# Nanobody substitutions at the surface of a phage head decoration protein

The target is a bacteriophage head decoration protein, a type of protein that sits on the outside of the capsid. The site combines a helical stretch, the loop and strand that follow it, and a neighboring loop bearing an aspartate.

Target sequence: MTSKETFTHYQPLGNSDPAHTATAPGGLSAKAPAMTPLMLDTSTRKLVAWDGTTDGAAVGILAVDADQTSTTLTYYKSGTFRYEDVLWPEAASDETKKRTAFAGTAISIV

Starting nanobody (VHH): EVQLVESGGGLVQAGGSLRLSCVASGIILEYHKLAWYRQPPGNERDWVATIEDEYTVEADSVKGRFTVSRDNAKNTLYLQMNSLEPEDTATYYCWDANLEIWGQGTLVTVSS

Here is the predicted structure of the unmutated complex.
């Protein structure tokens, strides 16, 4: 059974922390595949796709494909992820901003 | 047993400076993702700054005024706070992202 690999991600990057998931209210405006960075919309208090520009605003990584009808999103709140595996938004052109997008979380980008 | 202990807080006038320290035991800080958070009175904890490997990142609200750093020989995380403003008044916490543990906090009060 291979479906669990898309929901659980672990990475031995100088640490052994397994990725942990959580759920929260979803506010996506369009389809988003797993591995999309997420941020909190402060006005609705729902998870949306990270805008690609606000430093330290990313709060998690979408764990399961979702869309605008998804009232609840499952996302990784911790873990170590390869830079190449994350589906960065087009607006995010600065590699340093992307690598530090999760600065206020238990997520590390390698 | 892992412990994070903050110190260096106090009362300071606006425009002043403080340096906060977070001494760790039970871990080697060099290999960890570490952050400072602050909790203003009556408010939620807000992220302030992070150090991971060679990267440091400070929140926009403190960028240019606060600097996070680490002294590996002393196993200590620092937050240098300059040009302090009354809105910087908060309890400041050290956080280890890998273990998701917090220090006890140190209070900073900035008077106008």
């Amino acid at each position: 059974m291979t479906s669990k690999e898309t929901f659980t991600h672990y990475q031995p990057l100088g640490n052994s922390d397994p990725a942990h998931t959580a759920t929260a209210p979803g506010g996506l405006s369009a389809k988003a595949p797993a591995m999309t960075p997420l941020m909190l919309d402060t006005s609705t208090r729902k998870l949306v796709a990270w805008d690609g520009t606000t430093d330290g605003a990313a709060v998690g990584i979408l764990a399961v494909d979702a869309d605008q009808t998804s009232t609840t999103l499952t996302y990784y709140k911790s873990g170590t992820f390869r830079y190449e595996d994350v589906l960065w938004p087009e607006a995010a052109s600065d590699e340093t901003k992307k690598r530090t997008a999760f600065a206020g979380t238990a997520i590390s980008i390698v | 047993e892992v412990q994070l202990v903050e110190s260096g807080g106090g009362l300071v006038q606006a425009g002043g400076s403080l340096r906060l320290s977070c001494v760790a035991s039970g871990i080697i800080l060099e290999y960890h993702k570490l952050a400072w958070y602050r909790q203003p009175p009556g408010n939620e904890r807000d992220w302030v700054a992070t150090i991971e490997d060679e990267y440091t990142v400070e929140a926009d609200s403190v960028k240019g005024r606060f600097t996070v750093s680490r002294d590996n020989a002393k196993n200590t995380l620092y937050l240098q706070m300059n040009s302090l403003e009354p809105e910087d008044t908060a309890t400041y916490y050290c956080w280890d992202a890998n273990l998701e543990i917090w220090g006890q906090g140190t209070l900073v009060t900035v008077s106008s």

Residues are numbered sequentially along each chain, without an antibody numbering scheme. All structures here are models, and every outcome is a prediction drawn from the modeled interface, not a measurement.

The nanobody's CDR1, CDR3 and framework meet the target between F102 and I107, while CDR2 spans from the helix at R99 and T100 to S108. Framework K63 forms a salt bridge with target D55. Each mutant is made from the running best, initially the starting nanobody, and compared with it.

## Contacts along the target's helix, loop and strand

The first mutant combines Y55V in CDR2 with E100D in CDR3. Binder Y55 rests against target R99 and T100, while binder E100 only grazes target A106. The mutant is less likely to bind, by the model, and has no reliable placement on the target. Valine may be too short to cover the helix as a ring does, although the shortened acid could also contribute.

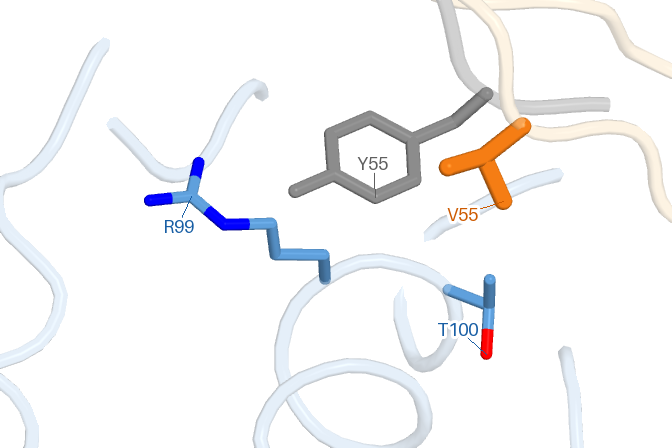
Y55V beside target R99 and T100, with the old side chain in gray, the new one in orange and target residues in blue. In every panel, a dashed line is a polar contact in that particular model; some don't hold up in repeat predictions, and the text doesn't count them.

K33I alters a CDR1 lysine that hydrogen bonds to the backbone of target F102, T105 and I107 and lies against A103. This substitution is expected to reduce affinity greatly, and the model finds no convincing complex. A lysine ammonium group can donate to several backbone carbonyls at once, whereas an isoleucine side chain would leave those oxygens without a partner.

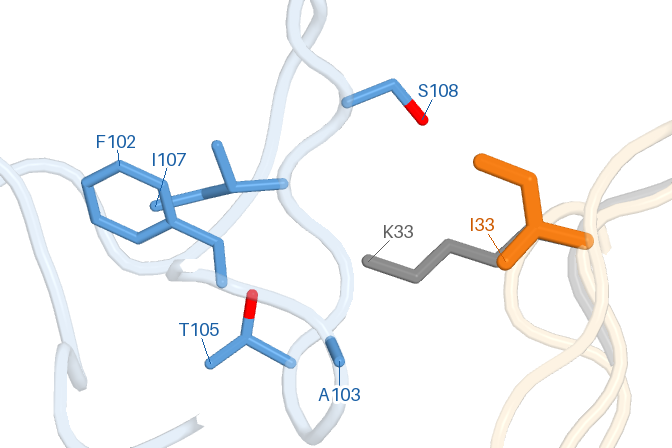
Overlay of K33I near target F102, A103, T105 and I107.

K33W replaces the same lysine, together with E52L, which removes a CDR2 hydrogen bond to target S108. The pair underperforms severely in silico, leaving the binding geometry uncertain. Tryptophan is bulky and has a single side-chain donor, so it probably cannot stand in for lysine. Given K33I, that loss could suffice, and the effect of E52L remains unknown.

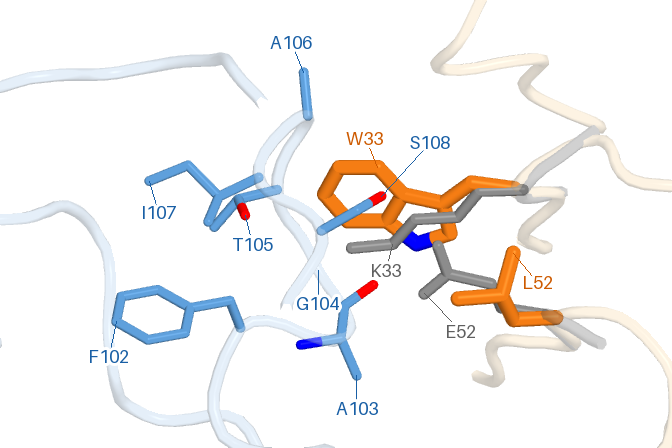
Overlay of K33W and E52L along target F102 through S108.

Binder T50, in CDR2, touches target A103 and hydrogen bonds to its backbone. With T50I, the nanobody is far less likely to bind, by the model, and no dependable pose emerges. Isoleucine keeps the branched shape of threonine but trades its hydroxyl for extra hydrocarbon, which probably both removes the bond and crowds the loop.

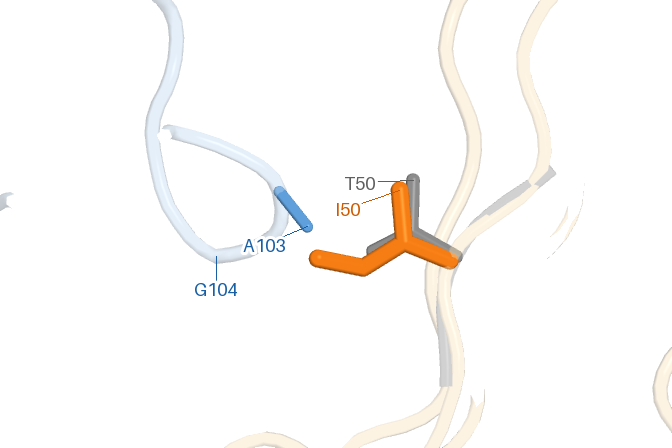
Overlay of T50I beside target A103 and G104.

Y55P removes the tyrosine lying on target R99 and T100, and accompanies N98E at a CDR3 position with no consistent target contact. A large reduction in affinity is expected, and the mutant cannot be placed with confidence. Proline offers little covering surface and may distort CDR2, but the added negative charge cannot be excluded as a cause.

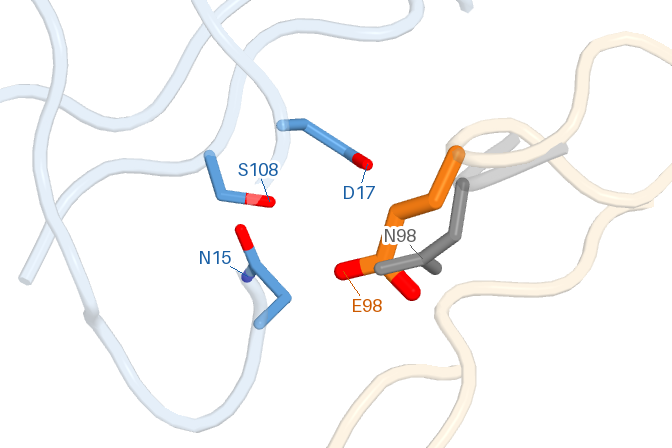
Overlay of N98E with target N15, D17 and S108.

Two CDR3 substitutions come next, W95S and E100M. Binder W95 sits on target T105 and A106, where binder E100 makes only glancing contact. The mutant underperforms by a wide margin in silico and yields no trustworthy pose. Replacing a broad indole with serine plausibly leaves a gap over the loop, though neither substitution is tested alone.

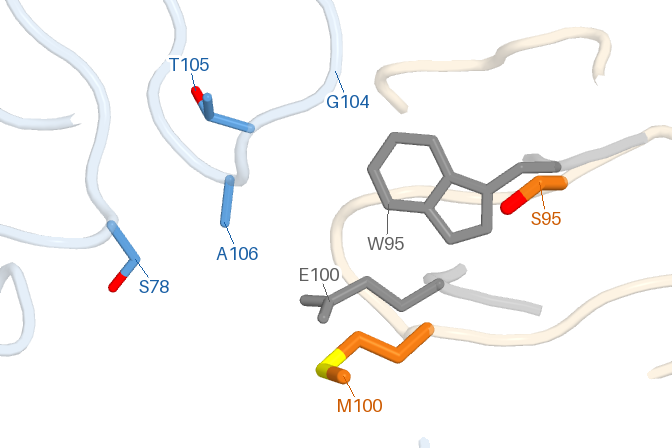
W95S and E100M near target S78, G104, T105 and A106.

Y55I is paired with E100S, again changing the tyrosine on the target helix and the glutamate at the edge of A106. This mutant is less likely to bind, by the model, and its placement is unresolved. As with valine, a branched aliphatic group may be a poor substitute for a flat ring, but the simultaneous loss of the glutamate clouds that reading.

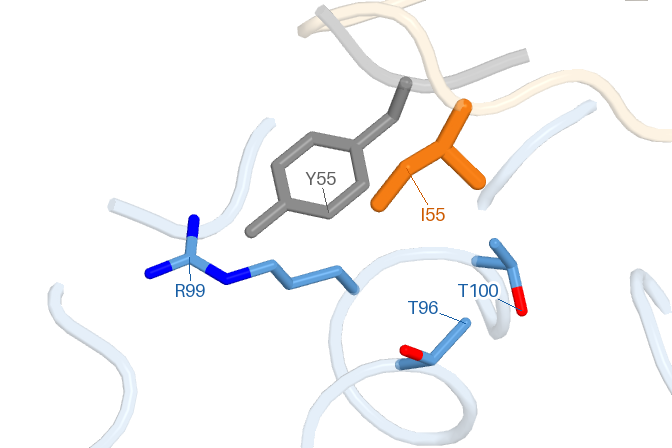
Y55I facing target T96, R99 and T100.

## CDR2 and nearby CDR3 positions

E52F and V57L both lie in CDR2, where E52 hydrogen bonds to target S108 and V57 touches target T100. Together they outperform the starting nanobody in silico, and the mutant becomes the running best.

The nanobody shifts on the target. Binder F52 now lies against target T100, and binder L57 extends across target D55, T100 and A103. The S108 hydrogen bond is lost, as is the contact of framework W47 with target G56, while binder D60 no longer sits close to the like-charged target D55. Broader nonpolar packing and reduced repulsion may both help, and neither substitution can be credited alone.

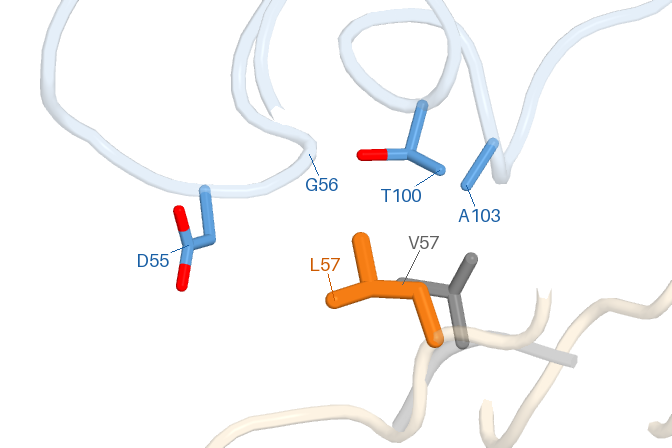
V57L among target D55, G56, T100 and A103.

L57H changes the leucine now spanning target D55, T100 and A103, while L99F alters a CDR3 residue without a stable target contact. The combination is expected to reduce affinity sharply, and no well-defined complex results. A rigid, polar imidazole may fit poorly where leucine meets the methyl groups of threonine and alanine, although L99F could share responsibility.

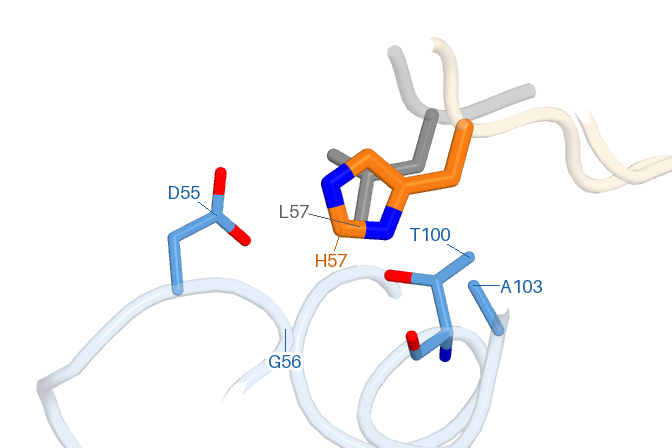
L57H among target D55, G56, T100 and A103.

I101T makes a polar replacement at a CDR3 position that does not consistently reach the target. The mutant performs about the same in silico and is not carried forward. Threonine makes no lasting contact either, consistent with a position outside the interface.

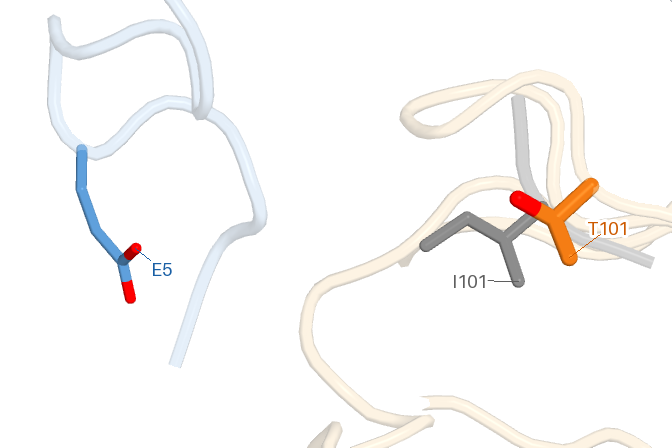
I101T shown with target E5.

Y55M changes only the tyrosine, which in the running best covers target T96 as well as R99 and T100. Binding becomes much less likely, by the model, with no credible pose. This mutant isolates position 55 and suggests that a long hydrophobic side chain is not enough. The flat aromatic face, perhaps aided by its hydroxyl, appears to suit the helix, which also fits the valine, proline and isoleucine mutants.

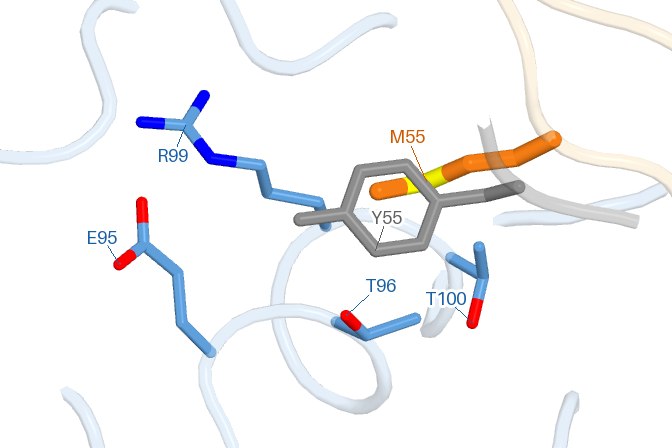
Y55M beside target E95, T96, R99 and T100.

L57H is next combined with L99R, replacing the leucine on target D55, T100 and A103 and putting a positive charge at the noncontacting CDR3 position. The mutant strongly underperforms in silico and lacks a reliable pose. Similar results with such different residues at position 99 point toward the shared histidine, though losing L99 is also common to both mutants.

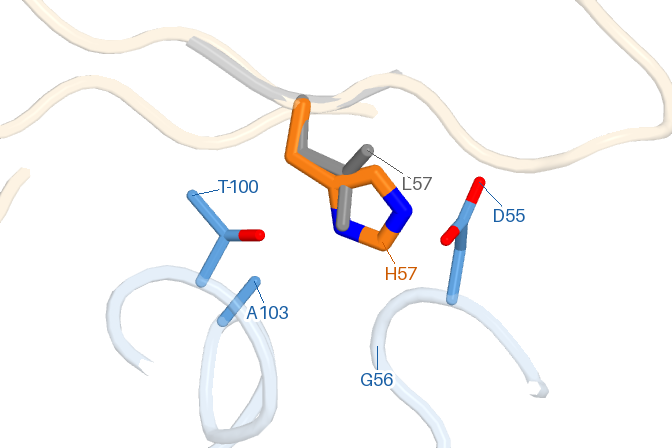
Overlay of L57H near target D55, G56, T100 and A103.

## CDR positions in and around the contact surface

Y31E in CDR1 and N98I in CDR3 replace residues that have no sustained contact with the target. The pair is expected to enhance affinity, and both substitutions enter the running best. Neither new side chain makes a steady contact, so the contacts do not explain the gain, and it cannot be assigned to one substitution.

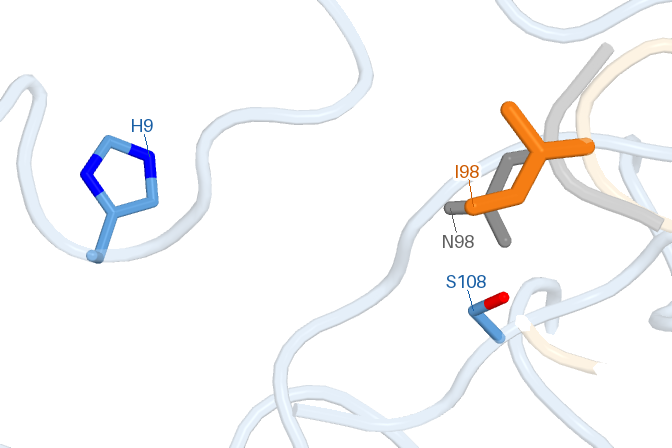
N98I shown with target H9 and S108.

L57Y places a large ring where leucine meets target D55, T100 and A103, and A97L enlarges a CDR3 residue that brushes target T105 and A106. By the model, this mutant is far less likely to bind, and it has no clear orientation on the target. Either substitution could crowd the interface. Alongside the histidine mutants, it suggests that position 57 accommodates aliphatic side chains better than rings.

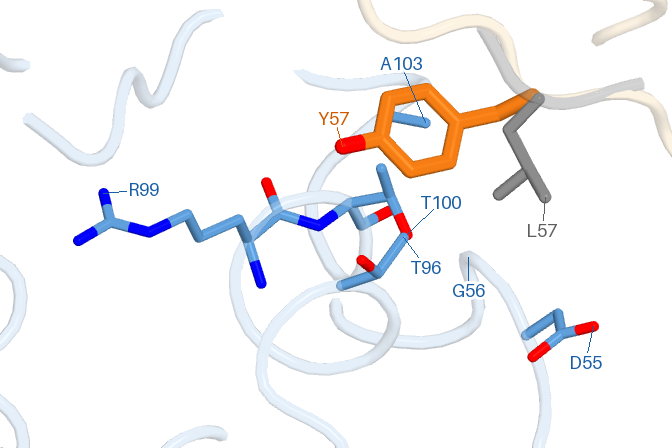
Overlay of L57Y near target D55, T96, T100 and A103.

T50I is now made in the current running best, where threonine still touches target A103 and bonds to its backbone. It is again expected to reduce affinity substantially, and no secure pose is found. The same result in two backgrounds supports a need for a small polar side chain here.

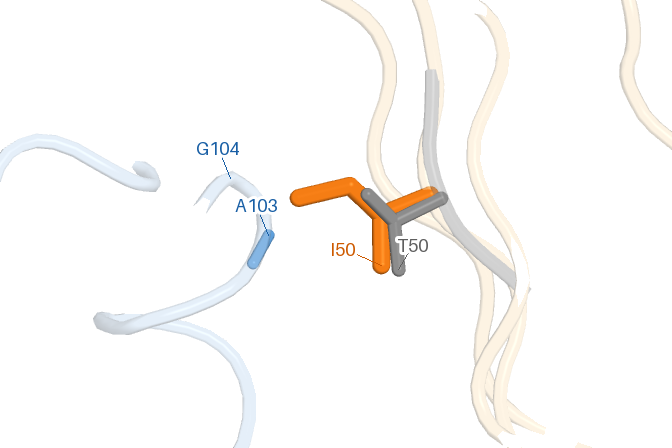
Overlay of T50I next to target A103 and G104.

L34M changes the CDR1 residue immediately after binder K33, a leucine with no regular target contact. The mutant outperforms the running best in silico and replaces it. Methionine also stays out of steady contact, so any benefit is presumably indirect, perhaps through the internal packing that supports CDR1.

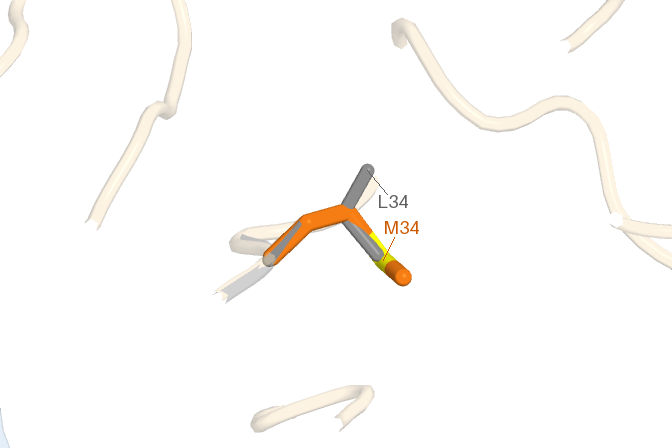
Overlay of L34M, with no target residue close enough to be drawn.

## What the target favors

The best design overall carries Y31E, L34M, E52F, V57L and N98I. It is far more likely to bind than the starting nanobody, by the model, and its interface is predicted with confidence.

Final nanobody: EVQLVESGGGLVQAGGSLRLSCVASGIILEEHKMAWYRQPPGNERDWVATIFDEYTLEADSVKGRFTVSRDNAKNTLYLQMNSLEPEDTATYYCWDAILEIWGQGTLVTVSS

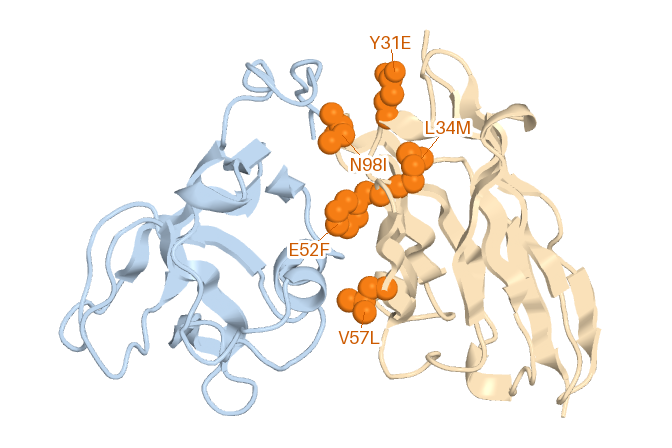
The final complex, with the target in pale blue, the nanobody in pale orange and side chains that differ from the start as orange spheres.

The predictions favor a binder that satisfies the exposed backbone from target F102 to I107. Binder K33 supplies a long, charged donor and T50 a compact hydroxyl. Framework Y37 adds a hydrogen bond to target G104, W47 lies on A103 and G104, and K63 pairs with target D55, although no mutant tests these framework residues.

Around those polar contacts, the model favors close packing: tyrosine at binder position 55 over the target helix, phenylalanine at 52 together with leucine at 57 around target T100, and tryptophan at 95 over target T105 and A106. Binder E100 also rests on A106 in the final model, but its own contribution is never isolated. E31, M34 and I98 accompany predicted gains without steady contacts.

The predictions argue most directly against replacing binder K33 or T50 with hydrophobic residues, or Y55 with a nonaromatic one. Rings at position 57, a small residue at 95 and extra bulk at 97 also appear best avoided, though that evidence comes only from paired substitutions.